# Antibody Fv edits against a Rhodovulum AsnC-family regulator

The target is an AsnC-family transcriptional regulator from Rhodovulum.

Target sequence: MSTCVFVQLRCRPGKTYEVAEEIVLRELHSELYSTSGEFDLLLKLYIPKDEDIGKFINDRLLDVPGIERSLTTLTFNAF

Starting Fv, numbered sequentially along each chain: VH: EVQLVESGGGLVQPGGSLRLSCAASGFTFSKQYMNWVRQAPGKGLEWVSYISRRSRFIYYADSVKGRFTISRDNAKNSLYLQMNSLRAEDTAVYYCARDIYYGGSFDAFDHWGQGTLVTVSS VL: DIQLTQSPSSLSASVGDRVTITCQASQDNGGYLNWYQQKPGKAPKLLIYDNDKLDTGVPSRFSGSGSGTDFTFTISSLQPEDIATYYCQQADDSSTITFGGGTKVEIK

A model of the two together, with the target as the first chain:
Amino acid sequence: MSTCVFVQLRCRPGKTYEVAEEIVLRELHSELYSTSGEFDLLLKLYIPKDEDIGKFINDRLLDVPGIERSLTTLTFNAF
Amino acid sequence: EVQLVESGGGLVQPGGSLRLSCAASGFTFSKQYMNWVRQAPGKGLEWVSYISRRSRFIYYADSVKGRFTISRDNAKNSLYLQMNSLRAEDTAVYYCARDIYYGGSFDAFDHWGQGTLVTVSS
Amino acid sequence: DIQLTQSPSSLSASVGDRVTITCQASQDNGGYLNWYQQKPGKAPKLLIYDNDKLDTGVPSRFSGSGSGTDFTFTISSLQPEDIATYYCQQADDSSTITFGGGTKVEIK
């Protein structure tokens, strides 16, 4: 069983694609997009229910070089 | 020990071509972003080109765009610069430089080779 | 493209003096500034990255500061082995990399 989580990332200027490349190599995401606006990347993740969501994201995603800010959005139900 | 060793420099006439190589050792080359930087005799440093880890992102200085081609062979731990249509102003020592990326940042060059001299003259 | 204006272009100082070099970027792109030392006949060496972080093994007499468009490099007590040319460097948001013109530091 997994929890669906969305993470938005703001990247260091000029480094969005390099950040995306590392995320792809880590194989953490189910979907990954570049976006306009305040954030540069949008990730969809599935996190095992027995994991601490905050620790999982901090330990496996946020140590990627070039991430300046993140915003995590938990989900409750899919319709 | 991190080592970068450039080769392939020499004397060439204007309009000619050279291919520079950089042999890398002491680190996981395929995980690192690589650059070429040059320095004309008695002058400052000038960035030339950048290549991402899997060659998906490549950038050039305007002064060399269309004439130089950066490439890499991760199986051989090697970086290359194909230089065509060479001009006198391309005369410089050419350095292979590694991005600090492994150290947790970007766009700083934490290791440099000793350079190879390219001389473009008649 | 960012232009980096480095001042002064050269200086002479005595051993033990505090040395200050400035670098001014033509625009604030949110980028980070790096500093290199180049001794005659040698490749450049990274001293400071991301404005104020010392690279591994760099003596603590070297420091950097600044943000936005105005950056400063300092040698707190100049040593004879610090004779070199110093360069600032930054990448812009289009992934173009620029070096400053350099500052030659000599001993009086």
């Amino acid at each position: 069983m997994s929890t669906c989580v969305f993470v938005q990332l703001r990247c260091r200027p000029g480094k969005t694609y390099e950040v995306a490349e590392e995320i792809v190599l880590r194989e953490l995401h189910s979907e990954l997009y570049s976006t306009s606006g305040e954030f540069d990347l949008l990730l969809k993740l599935y996190i095992p229910k027995d994991e601490d969501i905050g620790k999982f994201i901090n330990d496996r995603l946020l140590d990627v070089p070039g991430i300046e800010r993140s915003l995590t959005t938990l989900t409750f139900n899919a319709f | 020990e991190v080592q970068l060793v450039e080769s392939g420099g020499g004397l060439v006439q204007p309009g000619g071509s050279l291919r520079l190589s950089c042999a890398a050792s002491g680190f996981t080359f395929s995980k690192q972003y690589m650059n070429w930087v040059r320095q004309a005799p008695g002058k400052g440093l000038e960035w030339v080109s950048y290549i991402s880890r899997r060659s998906r992102f490549i950038y050039y200085a305007d002064s060399v765009k269309g004439r130089f081609t950066i490439s890499r062979d991760n199986a051989k731990n090697s970086l290359y610069l194909q230089m065509n249509s060479l001009r006198a102003e391309d005369t410089a020592v050419y350095y292979c430089a590694r991005d600090i990326y492994y150290g947790g940042s970007f766009d700083a060059f934490d290791h440099w080779g000793q350079g190879t001299l390219v001389t473009v003259s008649s | 493209d960012i232009q980096l204006t480095q001042s002064p272009s050269s200086l002479s100082a005595s051993v033990g003096d505090r040395v200050t070099i400035t670098c001014q970027a033509s625009q604030d792109n949110g980028g980070y500034l790096n500093w290199y030392q180049q001794k005659p006949g040698k490749a450049p060496k990274l001293l400071i990255y991301d404005n104020d972080k010392l690279d591994t093994g760099v003596p603590s007499r070297f420091s950097g500061s600044g943000s936005g468009t105005d950056f400063t490099f300092t040698i707190s007590s100049l040593q004879p082995e610090d004779i070199a040319t110093y360069y600032c460097q930054q990448a812009d948001d289009s992934s173009t990399i620029t070096f400053g013109g350099g500052t030659k530091v000599e001993i009086k």

Every structure and binding outcome here is a computational estimate rather than a measurement.

## 1. Heavy S52N/R56K, light S95N

Heavy S52 and R56, in CDR-H2, graze target E21, while light S95, in CDR-L3, hydrogen-bonds to the target G14 backbone. With these edits, the Fv is predicted to bind better, and this candidate becomes the parent sequence.

Light N95 keeps the backbone bond and adds one to target K15, heavy K56 forms a salt bridge with target E21, and heavy N52 makes no stable contact. The added polar pairings may explain the gain, although hydrogen bonds also shift elsewhere.

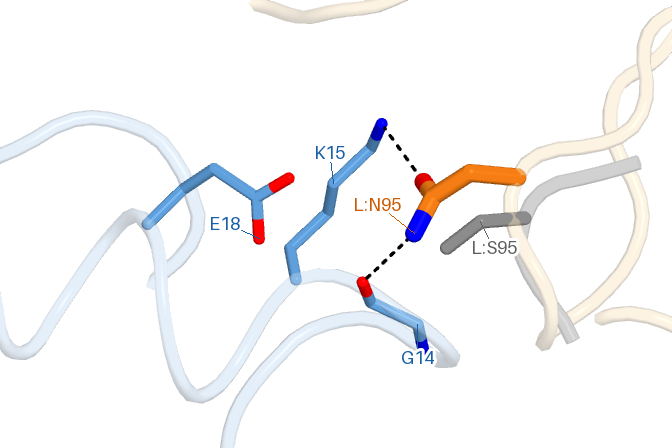
Light S95N, with the old side chain gray, the new one orange, and target G14, K15 and E18 blue. These views use one predicted model apiece and draw its polar contacts as dashes; only those that persist from model to model count as bonds in the text.

## 2. Heavy G103R, light K53N/D93S

Light D93 rests against target P13; the other two residues lack persistent contacts. Modelled binding moves upward, and the edits are carried forward.

Light S93 still meets target P13, and heavy R103 and light N53 remain unengaged. Heavy Y33 and Y50 gain hydrogen bonds to target E18, but other contacts, including the heavy K56 salt bridge, disappear. The edited residues' own contacts do not explain the improvement.

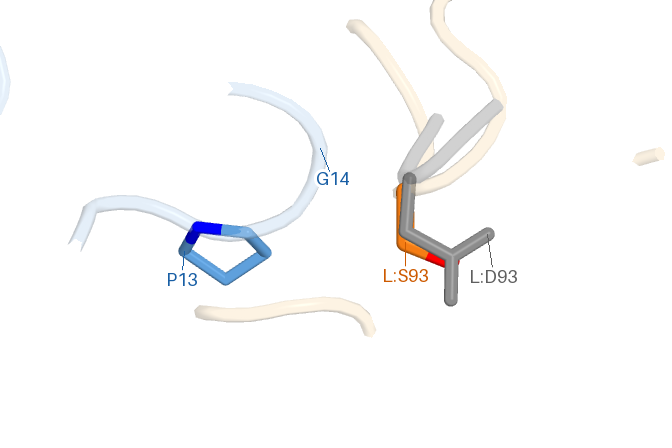
Light D93S beside target P13 and G14.

## 3. Heavy R54V/D99E/F106R

Heavy R54 pairs with target E21 and touches L25, while heavy D99 has no regular partner. Heavy F106, in CDR-H3, lies against target R12, K15, P65 and G66. This candidate's predicted hold is stronger, making it the parent sequence.

Heavy V54 keeps the hydrophobic contact with target L25, and heavy E99 stays unengaged. Heavy R106 forms a salt bridge with target E18, which may outweigh its closeness to the positive target K15.

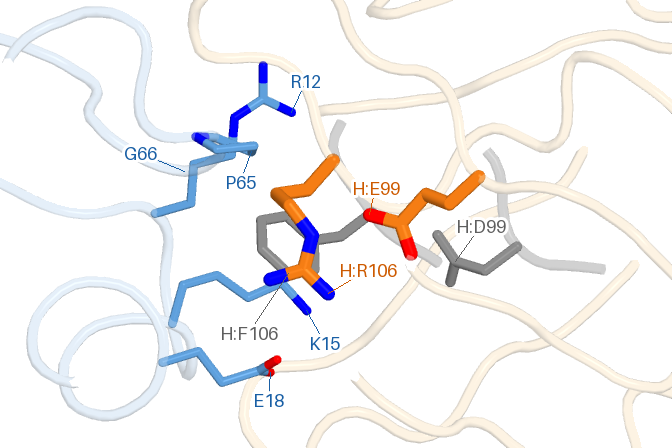
Heavy F106R/D99E with target R12, K15, E18, P65 and G66.

## 4. Heavy Q32R/G104S, light T96I

Of these residues, only heavy G104 engages the target, through backbone hydrogen bonds to R12 and G66. Given these edits, the Fv is expected to bind better, and all three are retained.

Heavy S104 preserves both bonds and adds another to target R12, while the other two positions still make no lasting contact. The small hydroxyl is a plausible contributor, though its effect is not isolated.

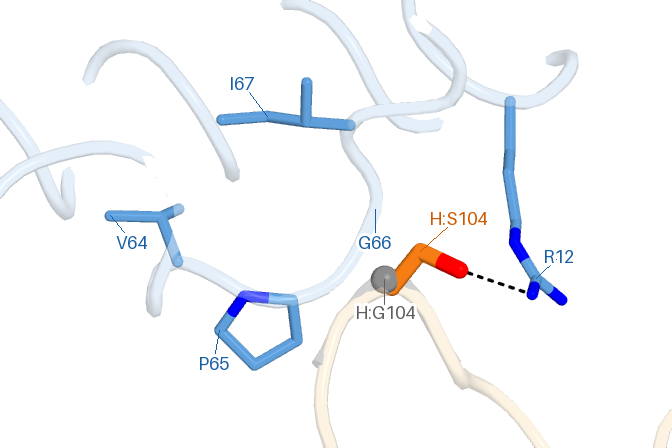
Heavy G104S with target R12 and V64 through I67.

## 5. Heavy N52Y, light Y32F/N95S

Heavy N52 skims target E18 and E21. Light Y32 lies against target R12 and hydrogen-bonds to E68, and light N95 bonds to target G14 and K15. Computed binding drops sharply, so the parent sequence stays.

No reliable complex emerges. Phenylalanine lacks the hydroxyl suited to target E68, serine may fall short of target K15, and the new tyrosine could crowd the helix.

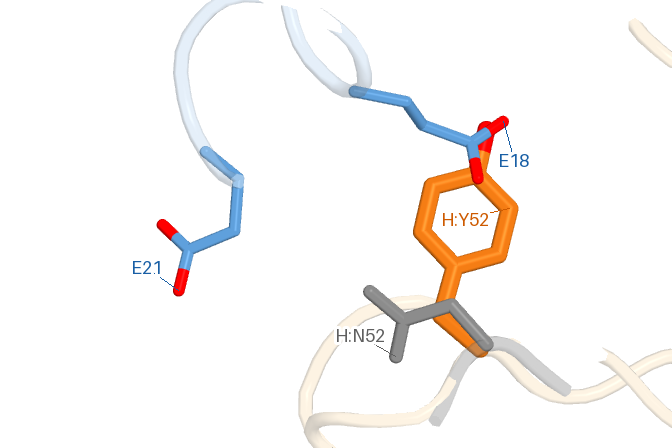
Heavy N52Y overlaid on the parent pose, near target E18 and E21.

## 6. Heavy R53N/S105D, light Y32E

Heavy R53 forms a salt bridge with target E22, heavy S105 brushes target R12 and P65, and light Y32 contacts target R12 and E68. The edits hurt predicted binding severely and are discarded.

The binding geometry is uncertain. Asparagine cannot preserve the salt bridge, and glutamate at light 32 may repel target E68.

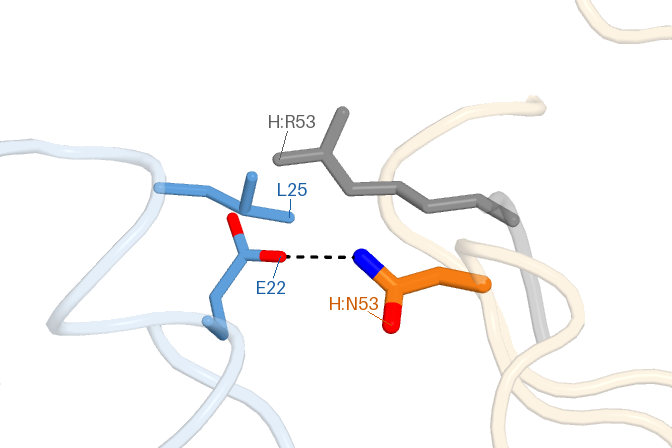
Heavy R53N with target E22 and L25.

## 7. Heavy R53V/Y59R/R103W

Heavy R53 pairs with target E22. Heavy Y59 only grazes target E18, as heavy R103 does target D63 through P65. With these edits in place, the Fv is predicted to bind far worse, and the parent sequence stands.

The candidate cannot be placed reliably. Replacing two arginines near target acids with hydrophobic residues may weaken electrostatic attraction.

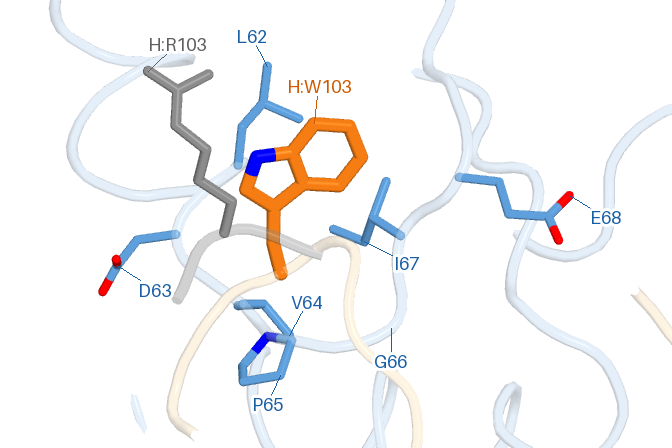
Heavy R103W superimposed on the parent pose, beside target L62 through E68.

## 8. Heavy Y50W/R53L/F57V

All three residues face the target helix: heavy Y50 hydrogen-bonds to its E18, heavy R53 pairs with its E22, and heavy F57 covers its Y17, E18 and E21. Modelled binding moves steeply downward, and the edits are dropped.

New contacts cannot be assigned. The edits probably cost a hydrogen bond, a salt bridge and broad aromatic packing at once.

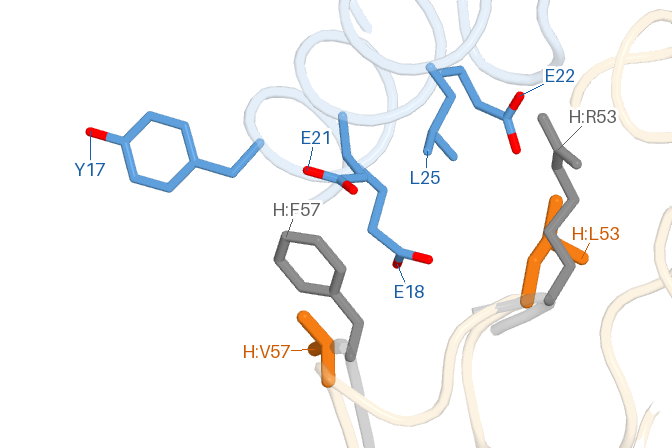
Heavy F57V/R53L laid onto the parent pose, with target Y17, E18, E21, E22 and L25.

## 9. Heavy Y33R/R53Q/R106Y

Heavy Y33 and R53 both engage target E22, while heavy R106 pairs with target E18. The predicted hold is much weaker, leaving the parent sequence unchanged.

Heavy R33 scarcely reaches the target, heavy Q53 hydrogen-bonds to target E22, and heavy Y106 lies across target K15, E18, P65 and G66. These neutral contacts apparently fail to replace two salt bridges, and heavy S104 also loses hydrogen bonds.

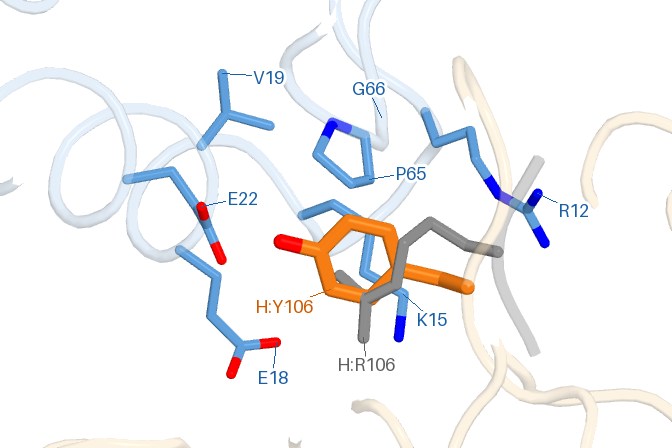
Heavy R106Y among target R12, K15, E18, V19, E22, P65 and G66.

## 10. Heavy N52S/R103G, light D92A

Each original residue makes only glancing contact: heavy N52 with target E18 and E21, heavy R103 with target D63 through P65, and light D92 with target P13. Computed binding falls greatly, and the candidate is set aside.

There is no dependable pose, and such marginal contacts do not explain the loss. Altered loop shape or flexibility is one possibility.

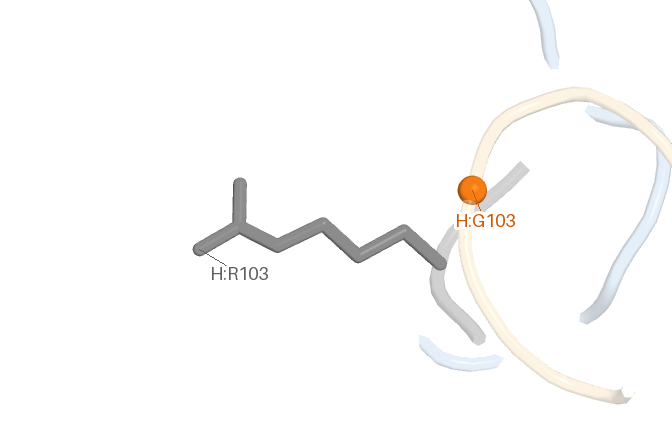
Heavy R103G on the parent pose, with no target residue near enough to draw.

## 11. Heavy Y50K/Y101N/D107G

Heavy Y50 bonds to target E18, and heavy D107 forms a salt bridge with target K15. Heavy Y101 rests on target P65 and hydrogen-bonds to target R26 and D63. The edits greatly harm predicted binding and are not kept.

The arrangement remains unresolved. Glycine removes a countercharge for target K15, and asparagine is probably too short to span the contacts of heavy Y101.

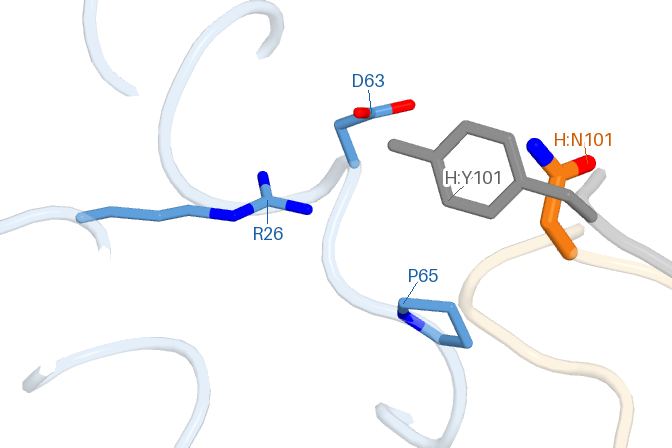
Heavy Y101N overlaid on the parent pose, with target R26, D63 and P65.

## 12. Heavy F57W/S105R, light D50N

Heavy F57 covers target Y17, E18 and E21. Heavy S105 brushes target R12, the salt-bridge partner of light D50. Given these edits, the Fv is expected to bind far worse, so the parent sequence remains.

No trustworthy placement is obtained. Removing an acid while adding arginine near target R12 may turn attraction into repulsion, and tryptophan may fit the helix poorly.

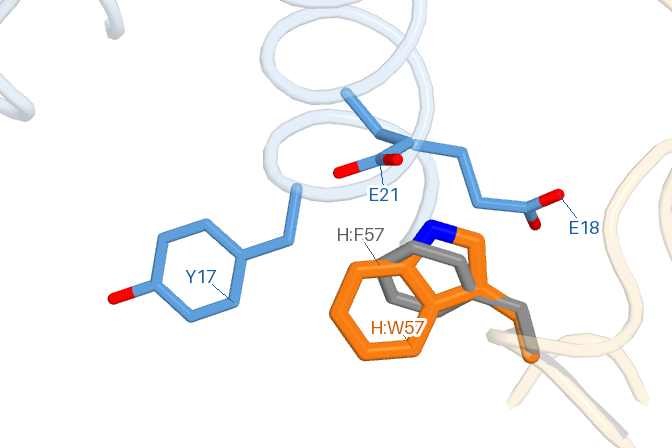
Heavy F57W superimposed on the parent pose, beside target Y17, E18 and E21.

## 13. Heavy Y50R/S105K, light Y32M

Heavy Y50 and light Y32 hydrogen-bond to target E18 and E68, respectively, and heavy S105 skims target R12 and P65. With these edits, predicted binding is much poorer, and the candidate is rejected.

Its contacts are uncertain. Both tyrosine hydroxyls are gone, and the new positive charges may repel target K15 and R12.

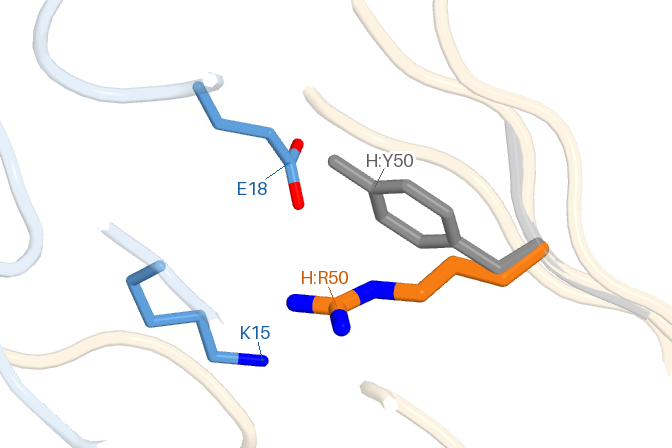
Heavy Y50R laid onto the parent pose, near target K15 and E18.

## 14. Heavy S104G/R106W, light N95G

Heavy S104 bonds to target R12 and G66, heavy R106 pairs with target E18, and light N95 bonds to target G14 and K15. Modelled binding moves far below that of the parent sequence, which is retained.

Heavy W106 packs broadly, reaching target V19, but forms no salt bridge. Heavy G104 keeps only its backbone bond to target R12, and light G95 disengages. Extra packing seems unable to offset the lost polar interactions.

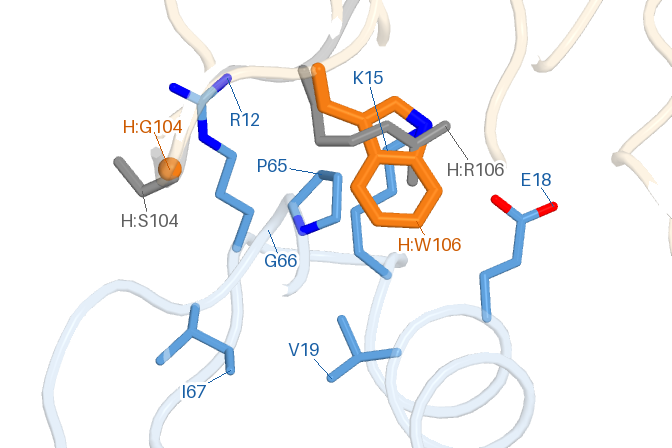
Heavy R106W/S104G with target R12, K15, E18, V19 and P65 through I67.

## 15. Heavy N52Q, light G30K/Y32D

Heavy N52 grazes target E18 and E21, light G30 brushes target P13, and light Y32 engages target R12 and E68. This candidate's predicted hold is far weaker, and its edits are discarded.

The pose is unreliable. Aspartate removes the aromatic ring and may repel target E68, while the two enlarged side chains could disturb their loops.

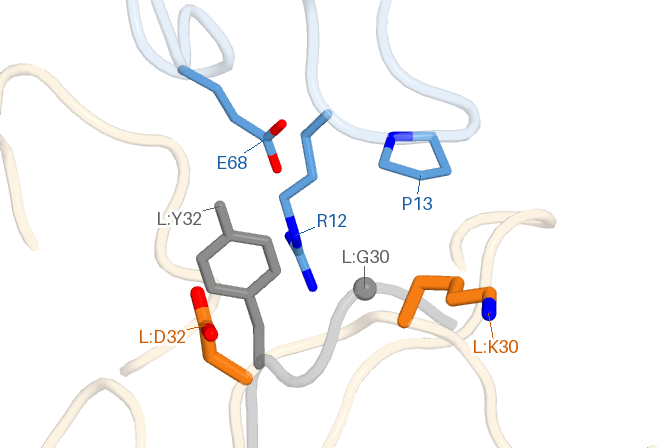
Light Y32D/G30K with target R12, P13 and E68.

## Final design and target preferences

Candidate 4 is the best design, with far better predicted binding than the start and a confidently modelled interface. It carries heavy Q32R/S52N/R54V/R56K/D99E/G103R/G104S/F106R and light K53N/D93S/S95N/T96I.

Final sequence: VH: EVQLVESGGGLVQPGGSLRLSCAASGFTFSKRYMNWVRQAPGKGLEWVSYINRVSKFIYYADSVKGRFTISRDNAKNSLYLQMNSLRAEDTAVYYCAREIYYRSSRDAFDHWGQGTLVTVSS VL: DIQLTQSPSSLSASVGDRVTITCQASQDNGGYLNWYQQKPGKAPKLLIYDNDNLDTGVPSRFSGSGSGTDFTFTISSLQPEDIATYYCQQADSSNIITFGGGTKVEIK

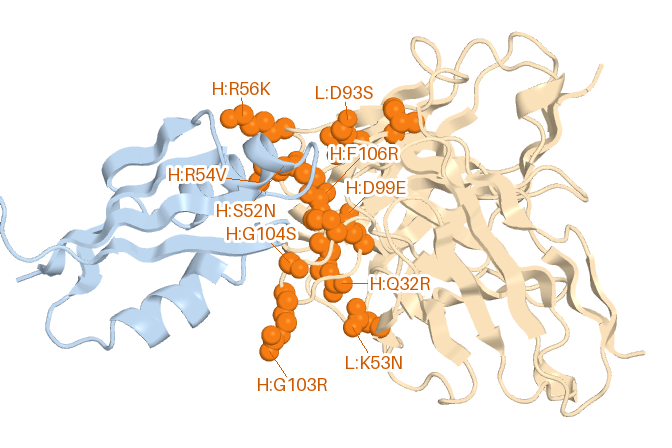
The whole final complex, with the target pale blue, the Fv pale orange, and side chains that differ from the start as orange spheres.

Because edits always come in groups, preferences at single positions are inferences. Along the target helix, the predictions favor positive side chains at heavy R106, K56 and R53, facing target E18, E21 and E22, respectively. Heavy Y50 and Y33 add hydrogen bonds to this acidic face, while hydrophobic heavy F57 and V54 cover target Y17 and L25.

The target's basic residues favor acids and compact polar partners: light D50 and heavy S104 for target R12, and heavy D107 and light N95 for target K15. Tyrosines at heavy 101 and light 32 combine packing with hydrogen bonding around target D63 through E68.

The predictions argue against neutralizing heavy R53, trading heavy R106 for an aromatic residue, replacing heavy Y50 or light Y32, or placing a charge at heavy 105. Heavy N52 and R103 also merit keeping despite their marginal contacts, since every candidate that replaces either is predicted to bind far worse.